# Building an Antibody Interface on a DUF1330 Protein

The most distinctive residue of this site is an arginine on a target β-strand. A second arginine lies on another strand nearby, so a binder here meets concentrated positive charge beside nonpolar surface. The target is a DUF1330 domain-containing protein from Burkholderiaceae. The binder is an antibody Fv, made of a heavy variable domain (VH) and a light variable domain (VL).

No laboratory binding results enter this handout: every structure and every outcome is computed. Residues are numbered sequentially along each chain shown.

Target: MSAYVVAEVEVKDRAAYESYLPIAAEALKIYGGKFIARGGVAEALEGEPAKPRVVIIEFASAEQARRWHSSPEYAPGLKMRQAAADARLLLVDGL

Starting design: VH: QVQLVQSGAEVKKPGSSVKVSCKTSGGDIEFIAVNWVRQAPGQGPEWMGRVKFIGGNTNYAQKFQGRITITADKSTSTAYMELSSLTSEDTAIYYCARGGIDFPYDQFAYWGQGTLVTVSS VL: QSVLTQPPSASGTPGQRVTISCSGSSSISGRFDPNWYQHLPGTAPKLLMSSDGHRASGVPARFSGSKSGTSASLAISGLRSEDEADYYCASIDFSTRGLVFGGGTKLTVL

Here is the predicted structure of the unmutated complex.
Amino acid sequence: MSAYVVAEVEVKDRAAYESYLPIAAEALKIYGGKFIARGGVAEALEGEPAKPRVVIIEFASAEQARRWHSSPEYAPGLKMRQAAADARLLLVDGL
Amino acid sequence: QVQLVQSGAEVKKPGSSVKVSCKTSGGDIEFIAVNWVRQAPGQGPEWMGRVKFIGGNTNYAQKFQGRITITADKSTSTAYMELSSLTSEDTAIYYCARGGIDFPYDQFAYWGQGTLVTVSS
Amino acid sequence: QSVLTQPPSASGTPGQRVTISCSGSSSISGRFDPNWYQHLPGTAPKLLMSSDGHRASGVPARFSGSKSGTSASLAISGLRSEDEADYYCASIDFSTRGLVFGGGTKLTVL
Repeated sequence: MSAYVVAEVEVKDRAAYESYLPIAAEALKIYGGKFIARGGVAEALEGEPAKPRVVIIEFASAEQARRWHSSPEYAPGLKMRQAAADARLLLVDGL
Repeated sequence: QVQLVQSGAEVKKPGSSVKVSCKTSGGDIEFIAVNWVRQAPGQGPEWMGRVKFIGGNTNYAQKFQGRITITADKSTSTAYMELSSLTSEDTAIYYCARGGIDFPYDQFAYWGQGTLVTVSS
Repeated sequence: QSVLTQPPSASGTPGQRVTISCSGSSSISGRFDPNWYQHLPGTAPKLLMSSDGHRASGVPARFSGSKSGTSASLAISGLRSEDEADYYCASIDFSTRGLVFGGGTKLTVL
């Protein structure tokens, strides 16, 4: 059963955030994460707007998504992202 | 390194069509969208539309709806913009453009060299 | 109609600081963070400032951006004759999910 990480990101330091992106992409590749959405226009149809940058990543399972998020490969990227941006990450079961 | 290379200048008659190509390199083609922007003499830039290589999805500016077709060929990394029913008001330099891989819609850091299209009788 | 409003012209003398404003329509309020472009005739527009106030690669530090509410400004300090150009802001237009450019500001260096 596929699972999805949905991230809403407000970039505070663009240069630092851009330095994070290759590290994030490499860690995602190792854990089989696939981008479904990657910073496209995000419009609020109802309720409060999401943060400006929305990313959706598909994993083969929720367990694989958790392994990525807590992985040694992602750990330096996680620290960089948290320093460069305010973000909310949700893990959502697929069908 | 991102590059965009466009086809050469064209001279067209009123009522005809023009098709401009834009070959892109650099980055993951599945996350690339090509935007088309034109600039007529004495005018500001005007966004015409865009296409994503994944799925071929398009968005068009209202002004061009019905006259514009934008397509993408993933196998050649080339986008095309076709504008029909040309008038002299369509004389402009036509640019293709894209942002970085992670910000494809909110900034145009990379531009093609431009294609001059002249519409005259 | 353009959803981005700019003054049609601005001027300054070498060494001065000049600001160019851009205001958005209500539909982009709270997310108004436009890009800024410099345009010289016969060339593609050159990105100066991305959203978030980030200067594009190779752009001198004397160019800076700021925003407040539905308004944004490009500032050019230490004005030079080569800064004489047209300047455009650009932002997302949710109706097309593409970009819209402001009408532009012609900067003259006296």

The two arginines are Arg38 and Arg53 of the target. Around them lie Phe35, the helix residues Arg14, Tyr17, Glu18 and Leu21, and a loop running from Gly39 to Glu43. Each step below changes the parent sequence, meaning the best design so far. Try to guess each outcome before reading the answer.

## The arginine pair and VH loop H3

Step 1. What happens when VH Asp102Thr, in loop H3, is combined with VL Arg31Phe, in loop L1?

Prediction: The double mutant is expected to be a much weaker binder, so the parent sequence stays. In the parent, VH Asp102 forms salt bridges with target Arg38 and Arg53 and also packs on Leu21, while VL Arg31 hydrogen-bonds to the backbone of Ala50. The model finds no dependable pose for the mutant, so its new contacts cannot be read. A likely factor is that threonine has no negative charge to offer the arginines, though VL Arg31Phe may contribute.

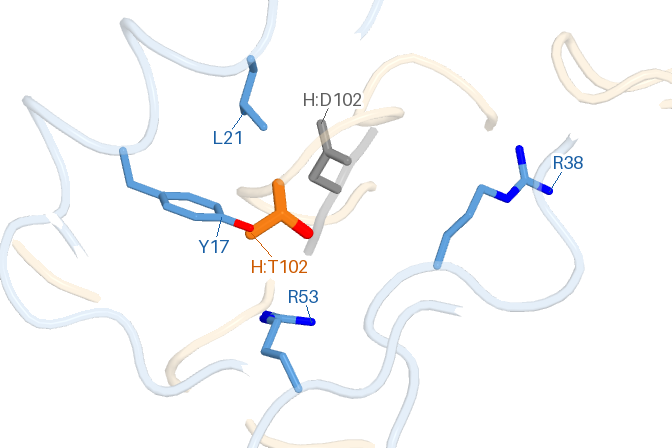
Close-up of VH Asp102Thr near target Tyr17, Leu21, Arg38 and Arg53, with the old side chain gray, the new one orange and the target's residues blue. Dashes in these pictures mark polar contacts in a single prediction; only those that persist from model to model count as bonds in the text.

Step 2. What if the same H3 position becomes lysine, VH Asp102Lys, together with VL His54Tyr in loop L2 and VL Phe94Arg in loop L3?

Prediction: Predicted affinity is far lower, and the parent sequence is kept. It loses the acid that pairs with Arg38 and Arg53, along with VL His54 packing on Arg14 and VL Phe94 packing on Val41 and Glu43. Again no trustworthy pose emerges. Lysine probably repels the two arginines, but three mutations arrive together and their shares cannot be separated.

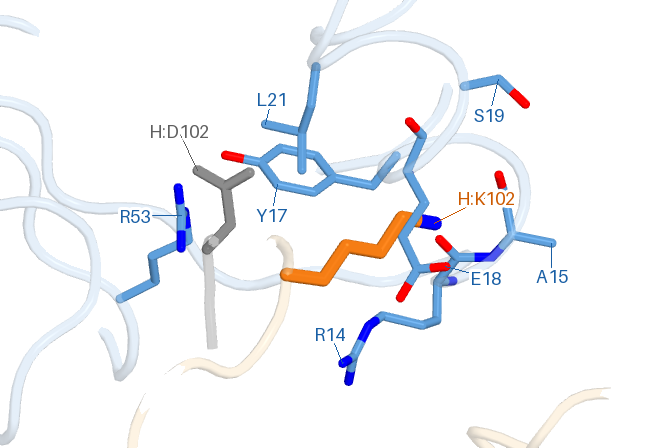
Close-up of VH Asp102Lys, the variant laid onto the earlier design's pose, with target Arg14, Tyr17, Leu21 and Arg53 among the residues drawn.

## VH loops H3 and H1 over the strands

Step 3. How does H3 respond to VH Ile101Pro, VH Pro104Tyr and VH Ala109Glu, all made at once?

Prediction: The triple mutant comes out ahead, and all three mutations carry forward. The contacts do not explain why. Ile101 packs on target Arg38, whereas Pro101 only grazes Leu21; position 104 makes slight contact with the target both before and after. Glu109 even sits near Glu18, a like charge. The gain belongs to the set, not to any one member.

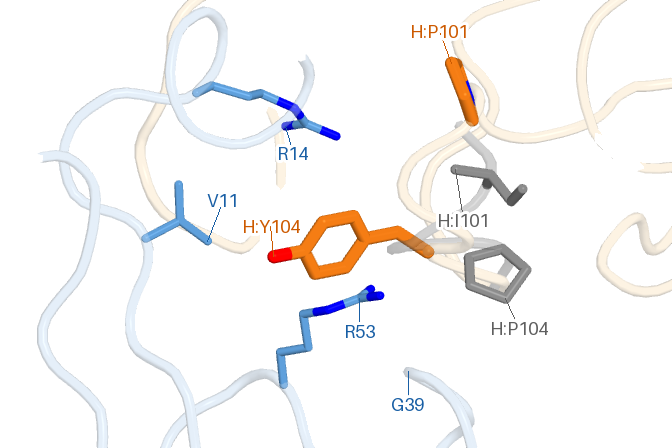
Close-up of VH Pro104Tyr and VH Ile101Pro, the old binder laid onto the new pose, with target Val11, Arg14, Gly39 and Arg53.

Step 4. What do VH Phe31Leu in loop H1, VL Arg31Gly in loop L1 and VL Ser50Leu in the light-chain framework do together?

Prediction: Predicted binding is reduced, and the parent sequence stands. Leu31 still packs on target Phe35 and Arg38, as Phe31 does, and VL position 50 only brushes Arg14 in either form. The clearest loss is at VL Arg31, whose hydrogen bond to the backbone of Ala50 and packing on Pro52 vanish with glycine. That loss may explain the drop, since glycine has no side chain to replace them.

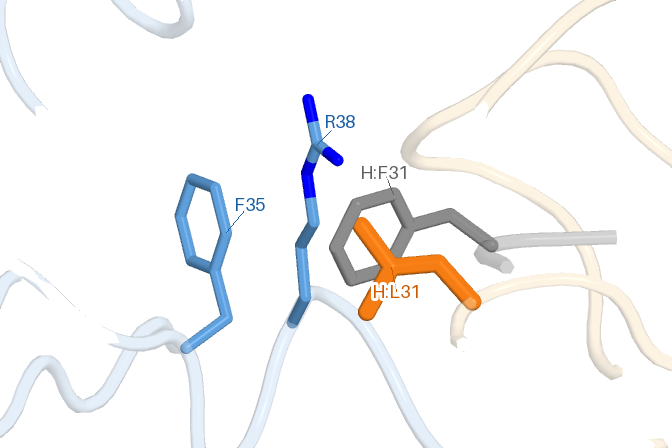
Close-up of VH Phe31Leu beside target Phe35 and Arg38.

Step 5. Can VH Ile32Thr in loop H1 and VH Tyr105Asp in loop H3 be accepted as a pair?

Prediction: This pair is expected to be a stronger binder, and both mutations join the parent sequence. Position 32 has no steady target contact before or after. At position 105, tyrosine packs on Gly40; aspartate keeps that packing and adds a backbone-to-backbone hydrogen bond with Gly39. Perhaps a smaller, polar residue suits this glycine-rich loop better, although the pair was not split.

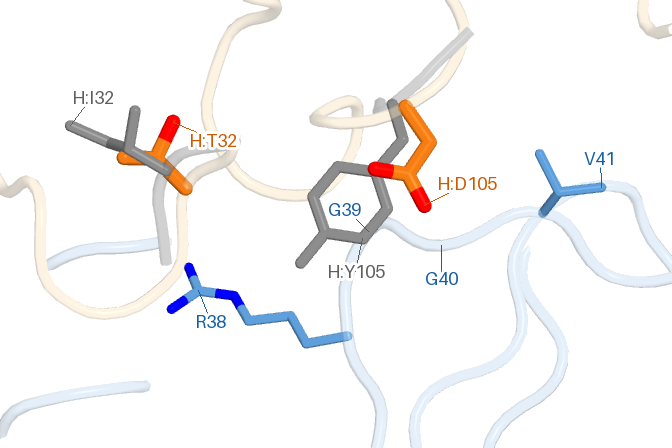
Close-up of VH Tyr105Asp and VH Ile32Thr with target Arg38, Gly39, Gly40 and Val41.

## The target's Glu43 and Arg14

Step 6. What follows from VH Phe31Asp in H1 with VL Arg97Tyr in L3?

Prediction: The pair comes out behind, so neither mutation is kept. Asp31 gains a salt bridge with target Arg38 but gives up Phe31's packing on Phe35. Tyr97 packs on Val41 and hydrogen-bonds to Glu43, replacing Arg97's salt bridge with Glu43 and its hydrogen bond to the backbone of Val41. VH Asp102 also gains a salt bridge with Arg53. The new polar contacts apparently do not repay the lost aromatic packing and charge pairing.

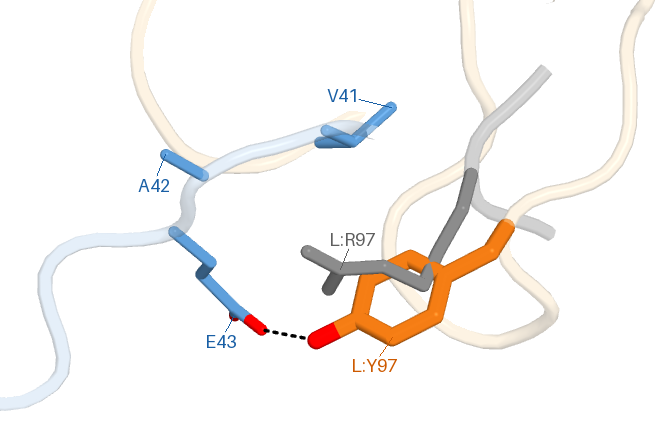
Close-up of VL Arg97Tyr with target Val41, Ala42 and Glu43.

Step 7. What if VH Glu109Lys in H3 is paired with VL Gly30Ala in L1?

Prediction: Predicted affinity is lower, and the parent sequence remains. Glu109 forms a salt bridge with target Arg14, despite sitting near Glu18; Lys109 has no steady contact. VL Gly30 only grazes Pro49, and Ala30 loses even that. Elsewhere, VL Arg31 no longer packs on Pro52, nor VL His54 on Arg14. Lysine shares Arg14's positive charge, so it plausibly cannot take over glutamate's role.

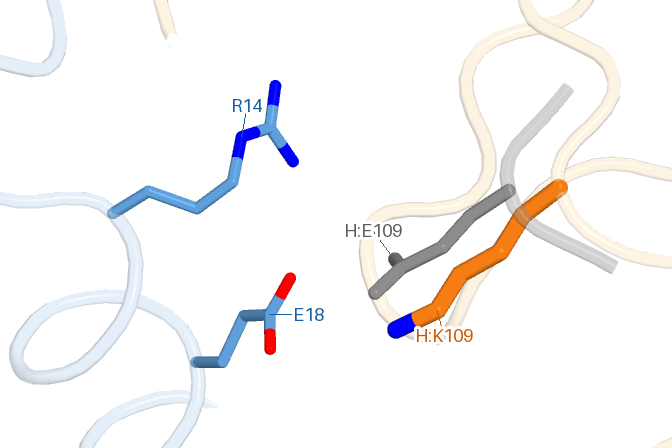
Close-up of VH Glu109Lys near target Arg14 and Glu18.

Step 8. How do VH Gly100Ser in H3 and VL His54Asn in L2 fare together?

Prediction: Predicted binding is improved, and both mutations are carried forward. Position 100 touches nothing steadily in either form. VL Asn54 keeps a hydrogen bond to the backbone of Val11 and packing on Arg14, but loses His54's other contacts with Val11 and Lys12. Meanwhile VH Phe103 gains packing on Glu18 and Leu21 and a backbone hydrogen bond to Arg53, while VH Gln107 loses its hydrogen bond to Arg14. The fuller burial of Phe103 may outweigh the losses, but which mutation prompts it is unclear.

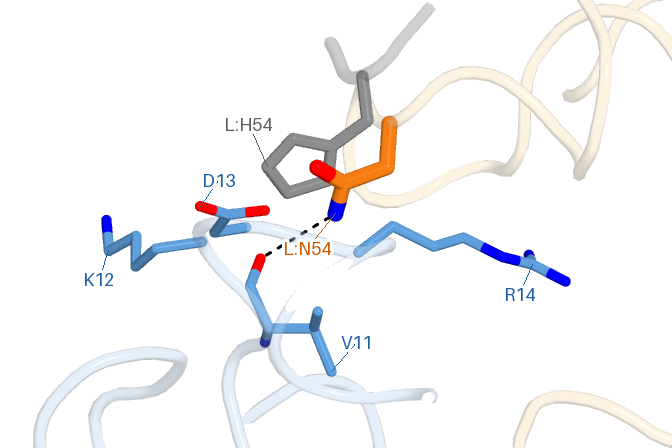
Close-up of VL His54Asn with target Val11, Lys12, Asp13 and Arg14.

## The H3 tip and the light-chain flank

Step 9. What do VH Pro101Arg and VH Tyr104Thr in H3 do alongside VL Arg55Lys in L2?

Prediction: The triple mutant is expected to be a weaker binder, and the parent sequence is retained. Pro101 packs on target Arg38 and makes a backbone hydrogen bond to Arg53; Arg101 still packs on Arg38 but loses that bond. Thr104 trades Tyr104's packing on Pro52 and Arg53 for contacts with Gly39. VH Phe103 also loses its packing on Glu18 and Leu21. VL position 55 barely meets Arg14 in either form. One probable cost is placing Arg101's positive charge beside Arg38.

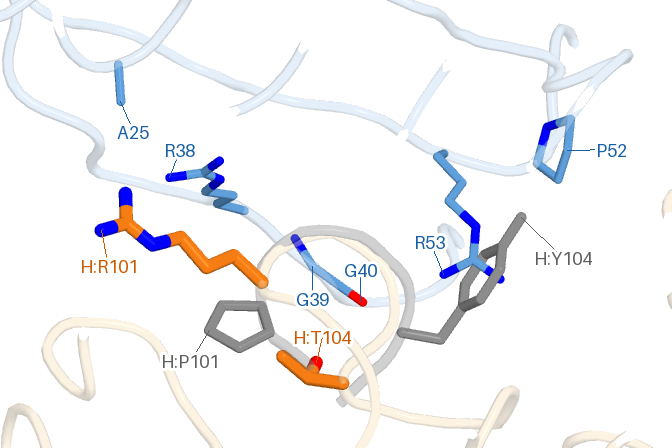
Close-up of VH Tyr104Thr and VH Pro101Arg with target Arg38, Gly39, Pro52 and Arg53 among the residues drawn.

Step 10. What happens with VL Ala56Trp in L2 and VL Arg97Glu in L3?

Prediction: Predicted binding is greatly reduced, leaving the parent sequence in place. Trp56 gains packing on target Arg14, but Glu97 has no steady contact where Arg97 had a salt bridge with Glu43 and a hydrogen bond to the backbone of Val41. VH Phe103 also comes away from Glu18 and Leu21. Glutamate likely repels Glu43, though the tryptophan's effect is not isolated.

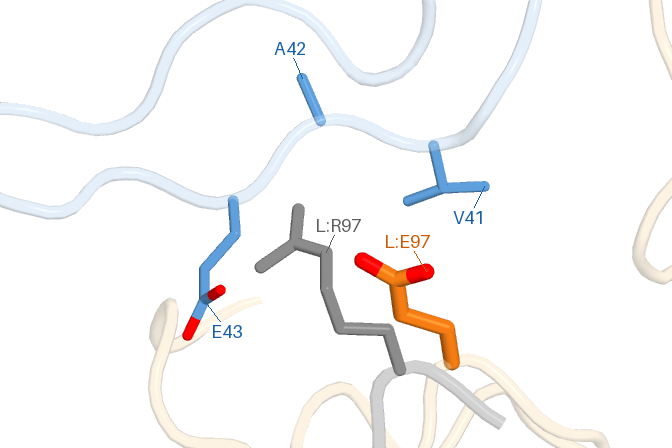
Close-up of VL Arg97Glu with target Val41, Ala42 and Glu43.

Step 11. Can H3 accept VH Phe103His when L2 also carries VL Asp52Thr?

Prediction: This pair comes out far behind, and the parent sequence stays. Phe103 packs on target Arg14, Tyr17, Glu18 and Leu21; His103 makes only slight contact around the same patch and loses the backbone hydrogen bond to Arg53. VL Asp52 gives up its packing on Pro52, and VH Tyr104 lets go of Pro52 and Arg53. Histidine is smaller and more polar than phenylalanine, which may leave this patch poorly filled.

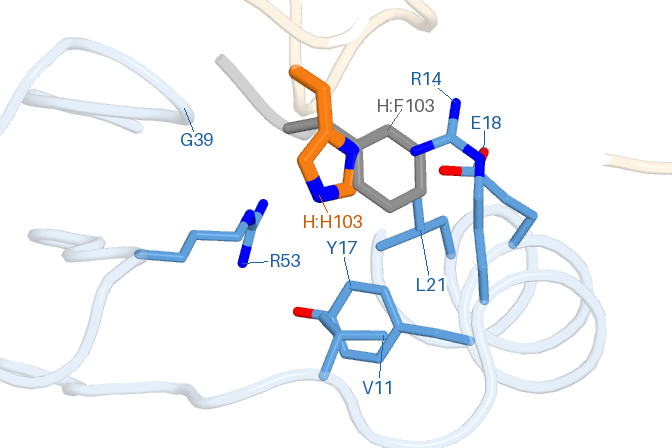
Close-up of VH Phe103His with target Arg14, Tyr17, Glu18, Leu21 and Arg53 among the residues drawn.

Step 12. What if VH Asp102Trp in H3 is made with VL Ser57Phe in L2?

Prediction: Predicted binding is essentially unchanged, so the parent sequence is not replaced. Trp102 gives up Asp102's salt bridge with target Arg38 but packs on Leu21, Ala25, Phe35 and Arg38, keeping the backbone hydrogen bond to Arg53. VL position 57 loses only faint contacts. Broad aromatic packing may roughly compensate for the missing charge.

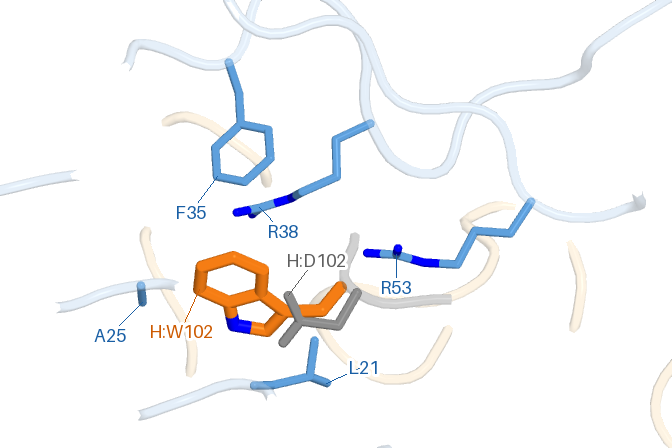
Close-up of VH Asp102Trp with target Leu21, Ala25, Phe35, Arg38 and Arg53.

## The Gly40–Val41 loop and its neighbors

Step 13. What do VH Asp106Tyr in H3 and VL Leu99Ile in L3 bring?

Prediction: Predicted affinity is higher, and both mutations enter the parent sequence. Asp106 packs on target Val41, while Tyr106 covers both Gly40 and Val41. VL position 99 has no steady contact in either form. VL Arg97 loses its hydrogen bond to the backbone of Val41. Tyrosine's larger aromatic side chain is a reasonable explanation for the gain.

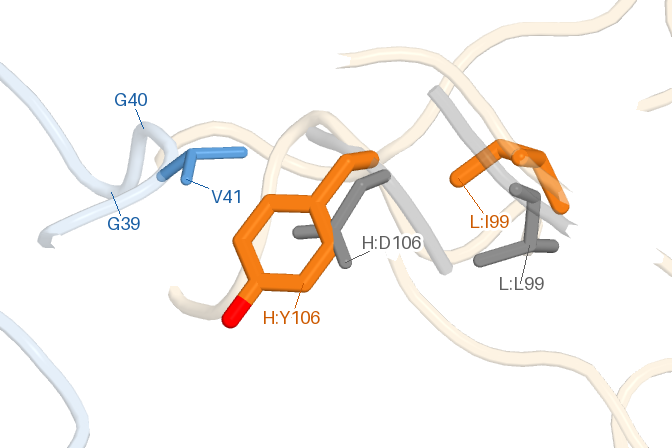
Close-up of VH Asp106Tyr and VL Leu99Ile with target Gly39, Gly40 and Val41.

Step 14. Can nonpolar side chains serve at VH Glu109Ile in H3 and VL Arg97Leu in L3?

Prediction: The double mutant is expected to be a weaker binder, and the parent sequence holds. Glu109's salt bridge with target Arg14 disappears, as does VL Arg97's with Glu43. Ile109 finds no steady contact, and Leu97 only skims Val41 and Glu43. Uncharged side chains cannot restore either ion pair, which probably accounts for some of the loss.

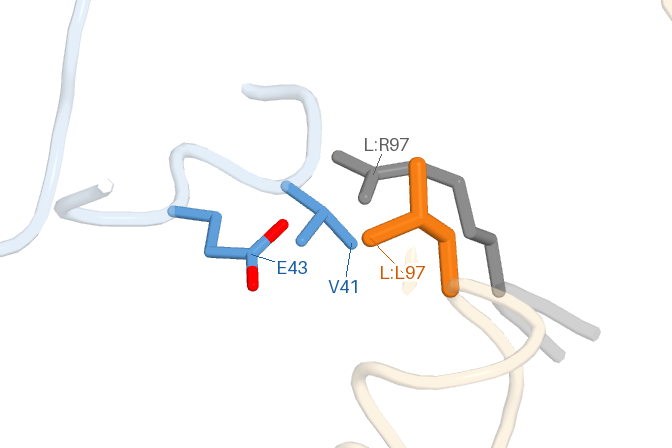
Close-up of VL Arg97Leu with target Val41 and Glu43.

Step 15. What becomes of H3 and L1 with VH Pro101Asn and VL Ser29Thr?

Prediction: The pair comes out behind, so the parent sequence is unchanged. Asn101 loses Pro101's packing on target Arg38 and its backbone hydrogen bond to Arg53. VL Thr29 loses Ser29's packing on Pro49, and VL Ser50 drops its hydrogen bond to Arg14. VL Arg97 regains a hydrogen bond to the backbone of Val41, evidently too little to compensate. Asparagine's polar side chain may suit this spot less well than nonpolar proline.

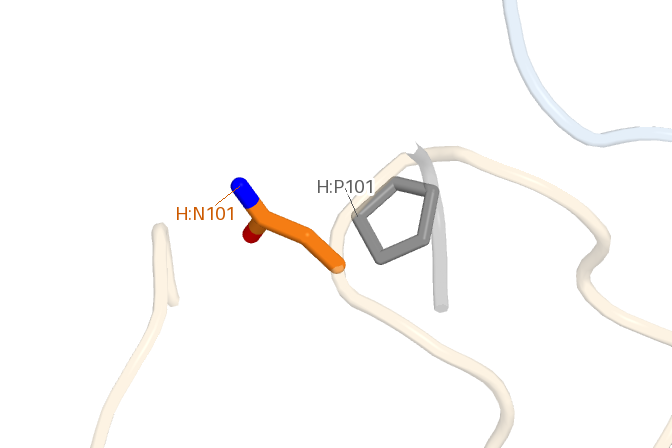
Close-up of VH Pro101Asn, the old binder laid onto the new pose, with no target residue close enough to be drawn.

## The finished interface

The best design is the parent sequence as it stands after step 13. It is predicted to bind far better than the starting design, and its modelled interface is confident.

Final design: VH: QVQLVQSGAEVKKPGSSVKVSCKTSGGDIEFTAVNWVRQAPGQGPEWMGRVKFIGGNTNYAQKFQGRITITADKSTSTAYMELSSLTSEDTAIYYCARGSPDFYDYQFEYWGQGTLVTVSS VL: QSVLTQPPSASGTPGQRVTISCSGSSSISGRFDPNWYQHLPGTAPKLLMSSDGNRASGVPARFSGSKSGTSASLAISGLRSEDEADYYCASIDFSTRGIVFGGGTKLTVL

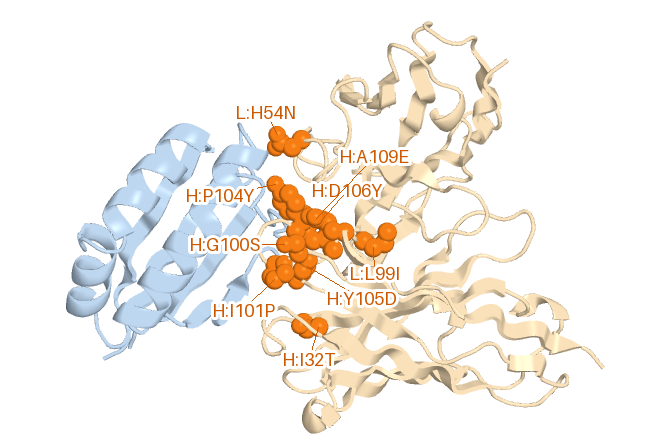
The whole final complex, target pale blue and binder pale orange, with the side chains that differ from the start shown as orange spheres.

## What this target wants from a binder

The predictions favor an H3-centered interface. VH 102 faces the arginine pair and does well with an acid; tryptophan is a predicted equal, while threonine and lysine accompany large losses. VH 103 appears to need a large aromatic side chain against Arg14, Tyr17, Glu18 and Leu21. Proline at 101 and tyrosine at 104 belong to the best design, and replacements there have not helped. Near Gly39, Gly40 and Val41, aspartate at 105 and tyrosine at 106 are favored.

Charge matters at the edges too. VH 109 favors glutamate facing Arg14, and VL 97 favors arginine facing Glu43: tyrosine, glutamate and leucine at VL 97 all come with predicted losses. VH 31 favors phenylalanine against Phe35, and VL 54 accepts asparagine near Val11 and Arg14.

What to avoid is positive charge beside Arg38 and Arg14, negative charge beside Glu43, and shrinking the aromatic residue at VH 103. Because every step combines mutations, these are leanings rather than isolated effects, and the next useful test is each mutation alone.